A binder for this site on a LysM peptidoglycan-binding domain-containing protein from an Acidobacteriota bacterium faced a mixed chemical problem. Short helices and loops presented a tyrosine, a phenylalanine and prolines among acidic and basic side chains, so nonpolar packing had to coexist with hydrogen bonds and charge pairing.

Target: MASLDELKAKYNAVLEKGHDVGLSVQNLNLEGDKILIRGVVPTDYAKNELWDVVKKIDANVSDAVIDINVQSGLTYKVASGDTLSKIAKRFYGDAGSYPKIFEANRDKLSDPDKIQVGQELKLS

Starting binder: MEEVKKLLKNPKFLEELKKDPDKVLELVAELMLKEGEEIKQVKVNGPNLALDLEEEDDYKIITAYYYNWETKEKKKYTAKIKKKQ

Co-folded model of the target and the binder:
Amino acid sequence: MASLDELKAKYNAVLEKGHDVGLSVQNLNLEGDKILIRGVVPTDYAKNELWDVVKKIDANVSDAVIDINVQSGLTYKVASGDTLSKIAKRFYGDAGSYPKIFEANRDKLSDPDKIQVGQELKLS
Amino acid sequence: MEEVKKLLKNPKFLEELKKDPDKVLELVAELMLKEGEEIKQVKVNGPNLALDLEEEDDYKIITAYYYNWETKEKKKYTAKIKKKQ
Repeated sequence: MASLDELKAKYNAVLEKGHDVGLSVQNLNLEGDKILIRGVVPTDYAKNELWDVVKKIDANVSDAVIDINVQSGLTYKVASGDTLSKIAKRFYGDAGSYPKIFEANRDKLSDPDKIQVGQELKLS
Repeated sequence: MEEVKKLLKNPKFLEELKKDPDKVLELVAELMLKEGEEIKQVKVNGPNLALDLEEEDDYKIITAYYYNWETKEKKKYTAKIKKKQ
């Protein structure tokens, strides 16, 4: 019977990838003898990326409950060096998706090149 | 100023891209690699252009995503460039 610390170590790559693709963790605890990883992500791409990592760790998902859902309206805080196309590549897997982010933020943005560090942008 | 940015500000860039996308994108990819960049976003005579350079085993793939946010016109240009051995 694995401990929570042992299961966190086994599934750590899911949490690292989650940070990269915008996972907001809602639960990270034991549920019976399995680790529960519950949260929301901004896009289907992010969800698929997390599931790919899960399946690489244990194809049968024998000791985890993975409950990850897509939620609209999640935001991202612009960091130094970001562009909408880099943000789109990160969260959609496709730099060509940057117009989706631009159009979702027309209340703040008049030009796709005029994002500012610290600005909160809707990803979808 | 970056060389990719200077090239993309050329007022004839979009005409040349439409005319011969493979030749233009090969030059863009070469410059992006020299500057150490994989993704670039720049304004080209009004419309926005995003450039994405990816590497595969034998190839580099350069994609230009054109978007005019006033007209909502979208275009995509892709070139597949064989790596030097």

All structures and outcomes here came from computational prediction, and none was confirmed by experiment. Each trial mutated the parent, meaning the best binder so far. Residues numbered 83 or higher below belong to the target, and the rest to the binder.

## Trial 1

A50L and D52L changed the binder's second strand, where A50 packed against target Y98, and D52 paired with K89 and touched A95. Predicted binding was reduced. L50 reached S85 and A95 as well as Y98, but L52 found no steady partner and binder I39 lost some packing. The missing salt bridge or crowding by L50 could have been responsible.

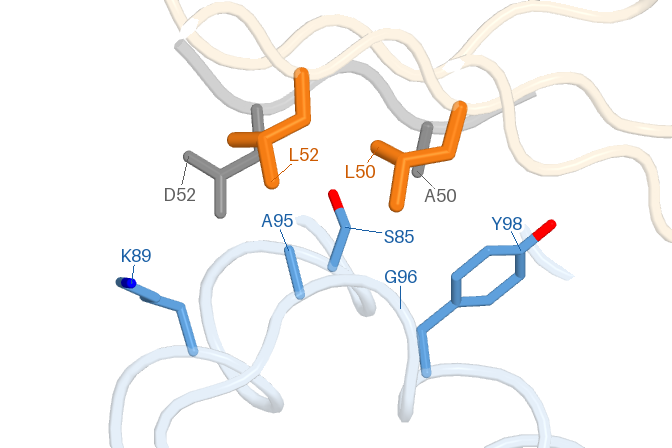
A50L and D52L near target S85, K89, A95 and Y98, with old side chains gray, new ones orange and target residues blue. The close-ups each come from a single predicted structure, whose polar contacts are dashed; the text goes by what most predictions agree on, which may be fewer bonds.

## Trial 2

Y67S removed a third-strand ring that lay against target Y98, P99 and E103 and hydrogen-bonded to E103. The variant came out far behind in the prediction, with no reliable docking. Serine was probably too short to replace either the packing or the bond.

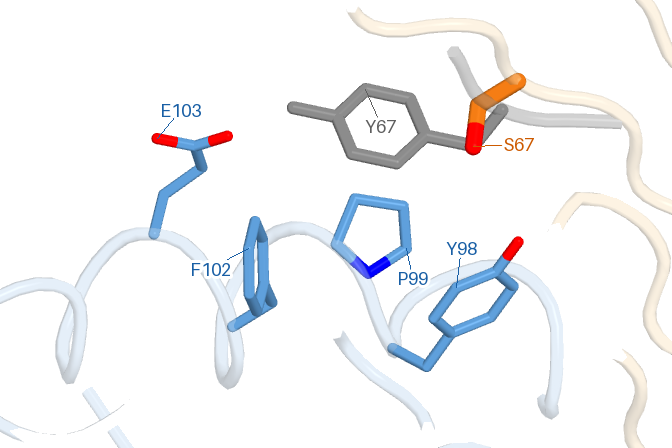
Y67S overlaid on the parent's pose, near target Y98, P99 and E103.

## Trial 3

D20N altered a loop residue with no steady target contact. N48G removed a second-strand side chain from a position that hydrogen-bonded to target Y98 and D113 and packed on Y98 and P112. Predicted binding was essentially unchanged, and the parent stayed. N20 remained uninvolved and G48 only grazed Y98, suggesting that the asparagine contributed little overall.

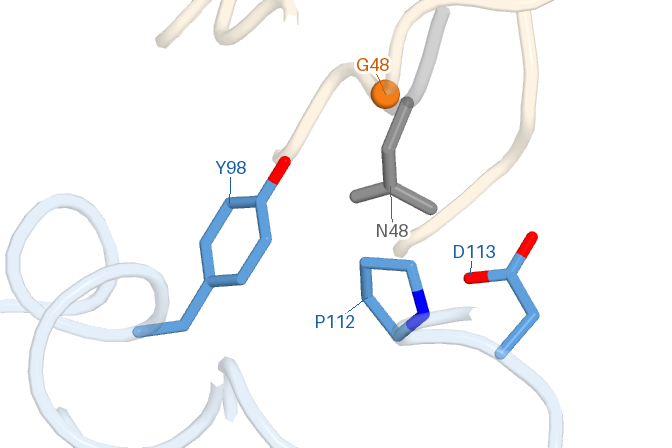
N48G near target Y98, P112 and D113.

## Trial 4

N48A shortened the same asparagine, while K74Q replaced a fourth-strand lysine resting on target P99. The pair performed about like the parent in silico and was not kept. A48 retained the packing and the backbone bond to Y98, while Q74 hardly reached P99. Neither original side chain appeared essential.

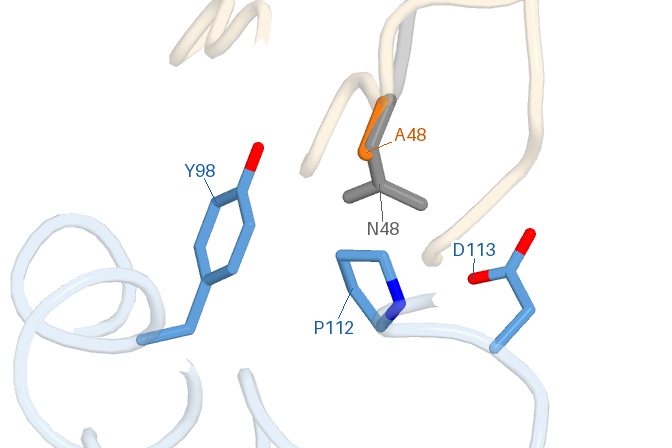
N48A near target Y98, P112 and D113.

## Trial 5

W69A trimmed a loop tryptophan that packed against target F102, D111 and P112 and hydrogen-bonded to the S110 backbone. It came out ahead in the prediction and became the parent. A69 still touched F102 and P112, its backbone bonded to R106, and binder K72 no longer sat near that arginine's like charge. The smaller residue may have let the loop settle more comfortably.

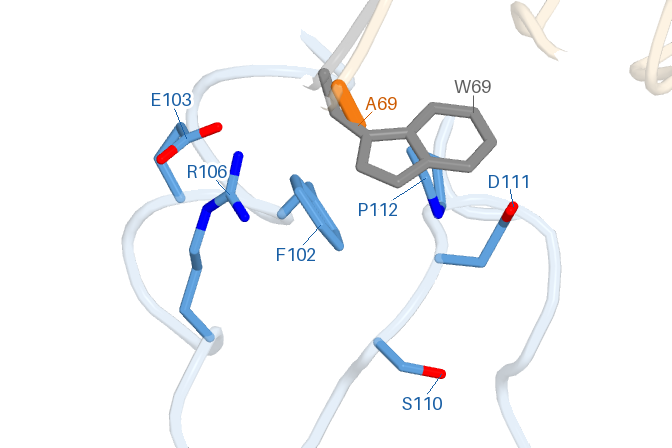
W69A near target F102, R106, S110, D111 and P112.

## Trial 6

Y65I replaced a third-strand tyrosine that packed on target A95 and G96 and hydrogen-bonded to D94 and, through its backbone, Y98. Predicted binding was sharply reduced, and no dependable pose emerged. A branched side chain probably could not cover this patch as a flat ring did.

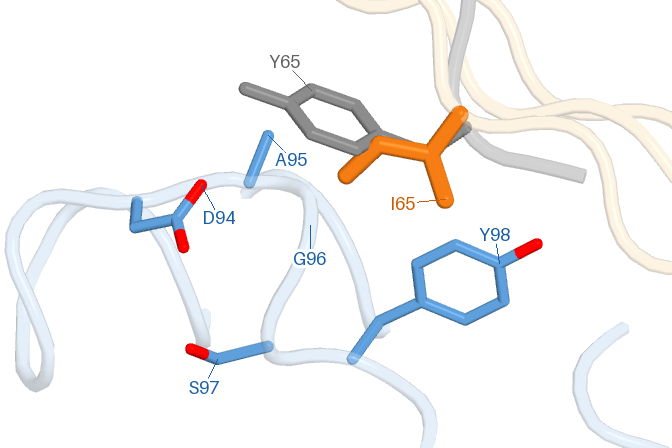
Y65I overlaid on the parent's pose, near target D94, A95, G96 and Y98.

## Trial 7

K40E reversed a first-strand charge that only brushed target S85, and A69N enlarged the alanine touching F102, P112 and R106. Together they underperformed badly in silico, leaving the binder's placement uncertain. A polar amide may have suited F102 and P112 poorly, but the charge reversal could also have been responsible.

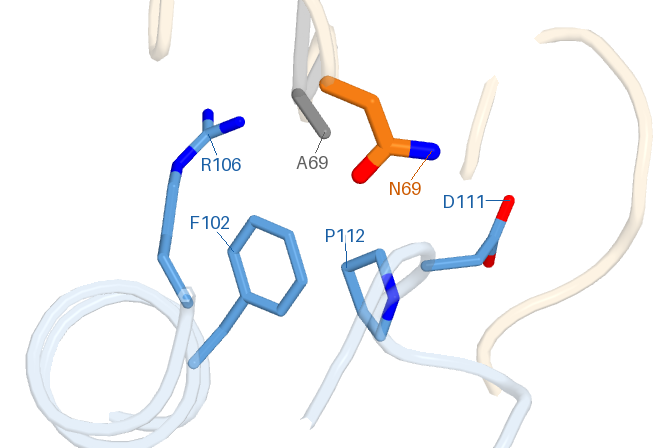
A69N overlaid on the parent's pose, near target F102, R106 and P112.

## Trial 8

E37K reversed the charge of a loop residue in marginal contact with target K86. The design fell far behind in the prediction and lacked a convincing pose. Repulsion from K86 was a plausible cause, although so faint a contact hardly explained the size of the loss.

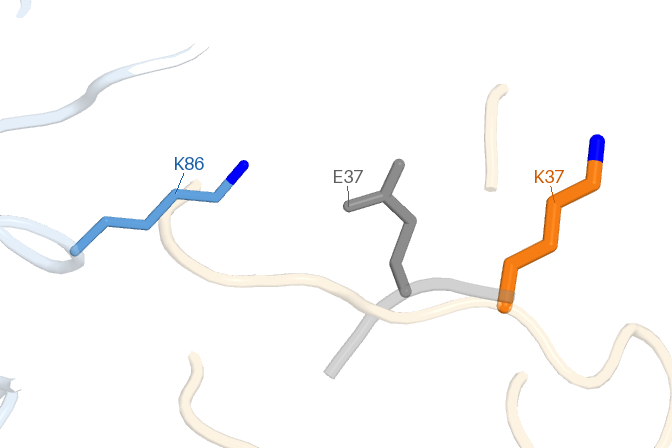
E37K overlaid on the parent's pose, near target K86.

## Trial 9

D52T alone replaced the aspartate that paired with target K89 and touched A95. Predicted binding dropped steeply, and the model could not place the binder with confidence. Like leucine in trial 1, threonine could not form the salt bridge, which pointed to a need for negative charge here.

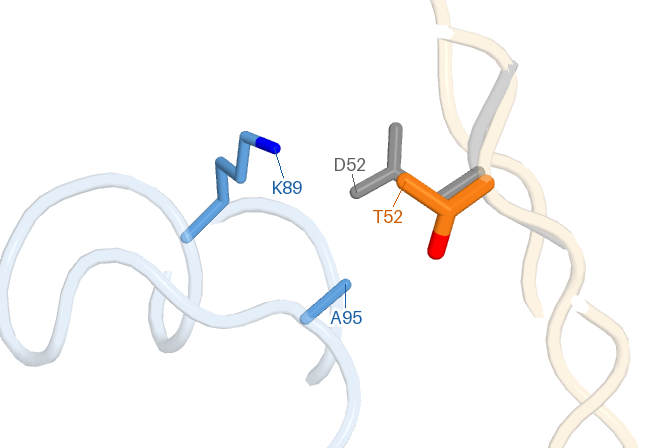
D52T overlaid on the parent's pose, near target K89 and A95.

## Trial 10

N48S shortened the asparagine, which in this parent packed on target Y98 and P112 and bonded to D111 and, by its backbone, Y98. Serine outperformed it in silico and was carried forward. S48 kept the backbone bond and added hydrogen bonds to Y98 and D113, while binder K43 gained a salt bridge to D113. Since glycine and alanine had been tolerated in the earlier parent, the hydroxyl probably refined an already workable fit.

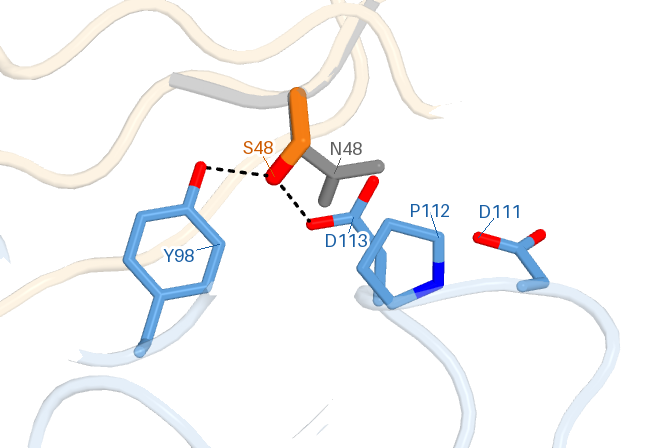
N48S near target Y98, D111, P112 and D113.

## Trial 11

K43R changed the first-strand lysine paired with target D111 and D113, and Y65L replaced the ring contacting D94, A95 and G96. The pair came out far behind in the prediction, without a trustworthy pose. Losing the ring could have sufficed, as in trial 6, so arginine could not be judged separately.

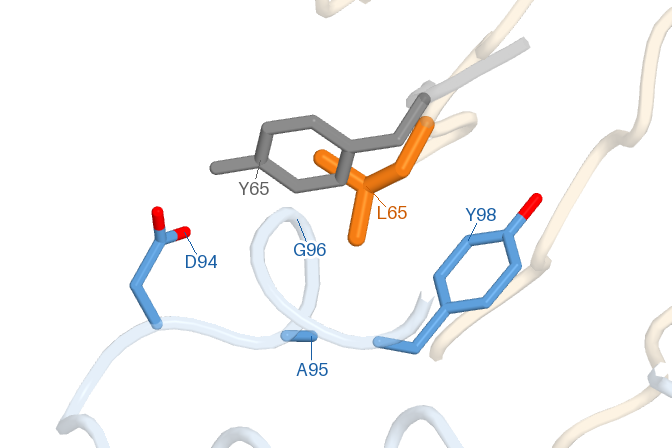
Y65L near target D94, A95 and G96.

## Trial 12

Q41L replaced a first-strand glutamine that packed on target T83 and Y98 and hydrogen-bonded to S85, D113 and the backbones of L84, S85 and P112. Y65K again replaced the ring over A95 and G96. Predicted binding was greatly reduced, and docking was unreliable. Leucine could not supply the amide's bonds and lysine lacked a flat face, so either might have been to blame.

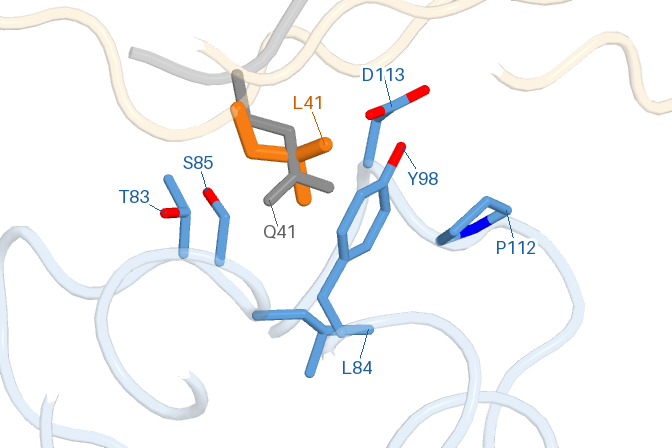
Q41L overlaid on the parent's pose, near target L84, S85, P112 and D113.

## Trial 13

P47K changed a second-strand proline that just grazed target D113, and Y66Q a third-strand tyrosine with no steady target contact. The combination came out ahead in the prediction, and both mutations joined the parent. Neither new residue held a target contact. Binder S48 gained packing on P112, while Y67 lost it on Y98, F102 and P112. These shifts did not explain the gain, which may have arisen within the binder's own sheet.

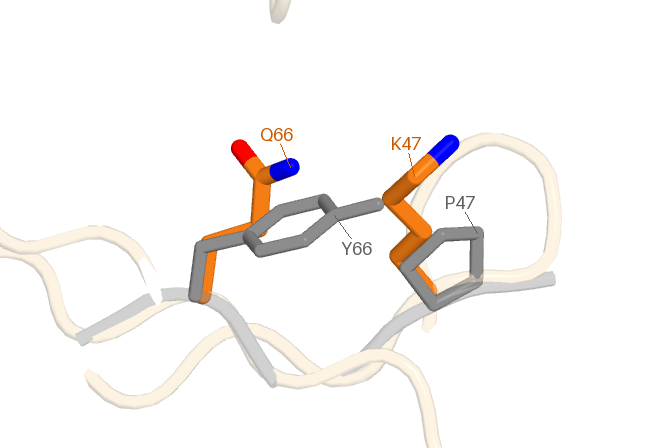
P47K and Y66Q, with no target residue close enough to be drawn.

## Trial 14

Y65F removed the hydroxyl that bonded to target D94 from the ring lying on A95 and G96. Predicted binding was about the same, so tyrosine stayed. F65 kept the packing without the bond. Set beside isoleucine, this suggested that the aromatic ring was what mattered.

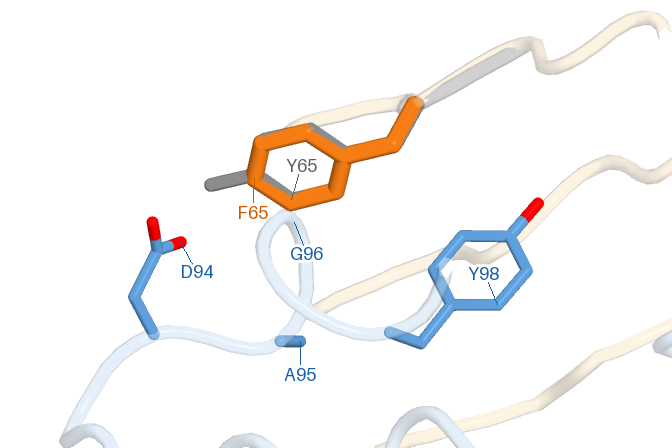
Y65F near target D94, A95 and G96.

## Trial 15

D57G changed a loop aspartate that had no lasting contact with the target. It finished level with the parent in silico and was not adopted. Glycine also made no steady contact, consistent with a position outside the interface.

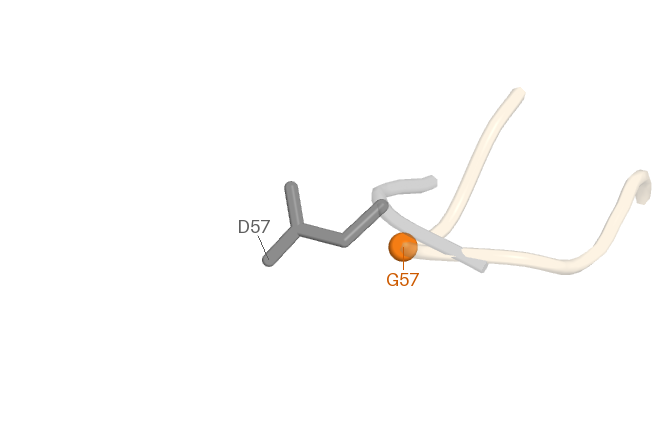
D57G, with no target residue close enough to be drawn.

## Trial 16

I39L reshaped a first-strand residue packed against target S85, K86 and K89, while Q41A removed the amide bonded to S85, D113 and nearby backbone. The variant underperformed severely in silico and had no credible pose. Loss of the amide's bonds seemed the likelier cause, though L39 was never tested alone.

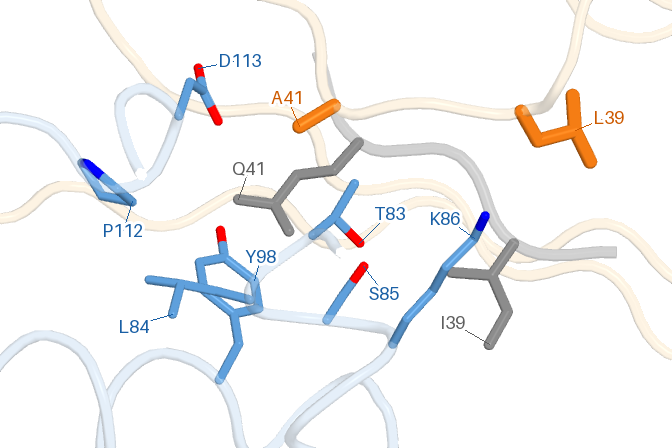
I39L and Q41A near target L84, S85, K86, P112 and D113.

## Trial 17

K43N replaced the lysine paired with target D111 and D113, and A50G removed the methyl group against Y98. This design came out behind in the prediction. N43 offered only a hydrogen bond to D113, G50 scarcely touched S85 and Y98, and binder S48 lost a bond to Y98. Lost charge pairing, lost packing and a more flexible strand could each have contributed.

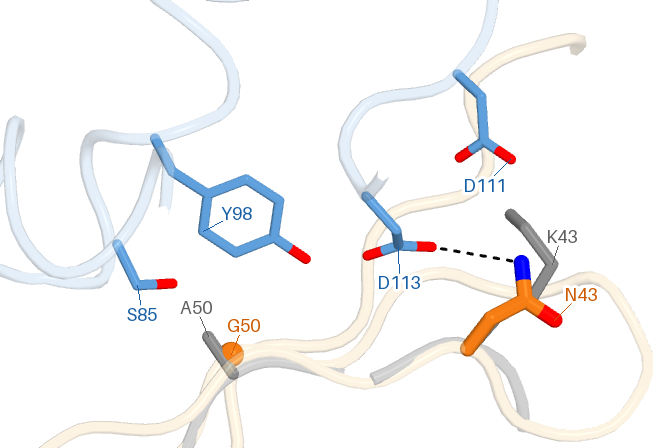
K43N and A50G near target S85, Y98, D111 and D113.

## Trial 18

Q41M alone exchanged the glutamine bonded to target L84, S85, P112 and D113 for a nonpolar residue of similar length. Predicted binding was much reduced. M41 packed against T83, L84, S85, Y98 and P112 but made no hydrogen bonds. Filling the space was apparently no substitute for satisfying the polar groups lining it.

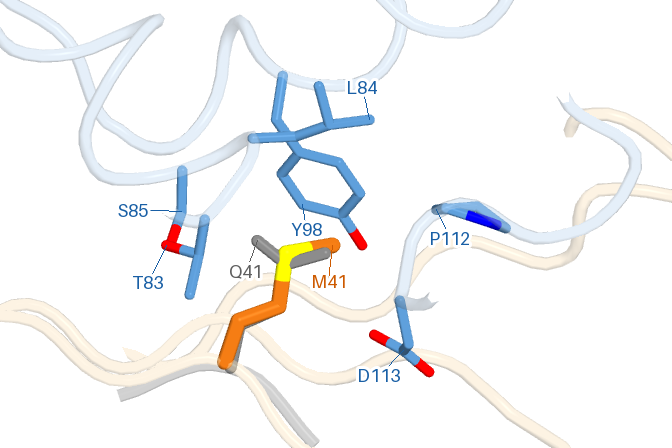
Q41M near target T83, L84, S85, Y98, P112 and D113.

## Trial 19

Q41G removed that glutamine's side chain, and S48F put a ring in place of the serine that bonded to target Y98 and D113 and touched P112. The pair landed far behind in the prediction. G41 only skimmed S85, F48 packed on Y98, P112 and D113 without hydrogen bonds, and binder A69 lost contact with R106 and P112. The missing amide could account for this, though the ring's bulk may have added to it.

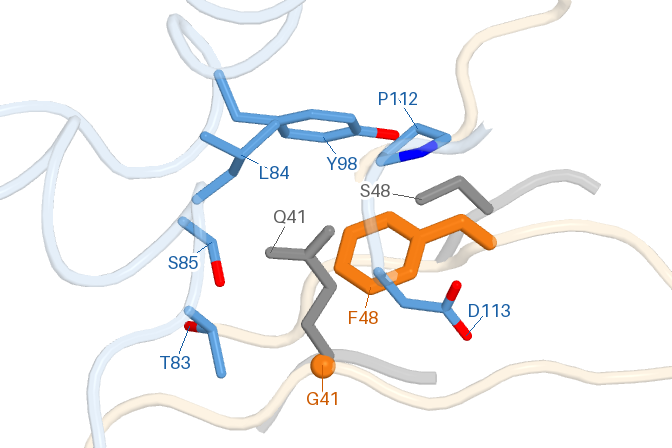
Q41G and S48F near target S85, Y98, P112 and D113.

## What the predictions favored

The best design came from trial 13 and carried P47K, N48S, Y66Q and W69A. It far outperformed the starting binder in silico, with a confidently modelled interface.

Final binder: MEEVKKLLKNPKFLEELKKDPDKVLELVAELMLKEGEEIKQVKVNGKSLALDLEEEDDYKIITAYQYNAETKEKKKYTAKIKKKQ

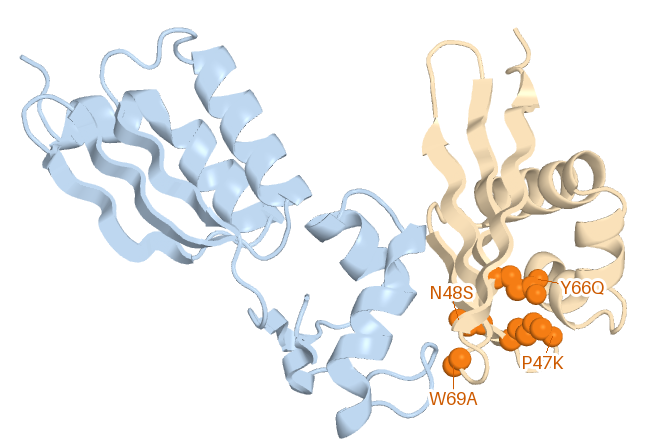
The whole final complex, with the target pale blue, the binder pale orange and side chains that differ from the start as orange spheres.

The predictions favored a sheet presenting glutamine at binder position 41 to the target's exposed backbone, an aromatic ring at 65 over A95 and G96, and tyrosine at 67 against P99 and E103. Small residues did best at 48 and 69: serine beside target Y98 and D113, and alanine beside F102 and P112. Binder I39 and A50 supplied further packing, but were only ever changed alongside other positions.

The preferred charges complemented the target's: aspartate at 52 facing K89, glutamate at 37 near K86 and, less certainly, lysine at 43 facing D111 and D113. The changes to avoid, by these predictions, were a nonpolar residue at 41, loss of the ring at 65 or 67, a neutral residue at 52 and a positive charge at 37.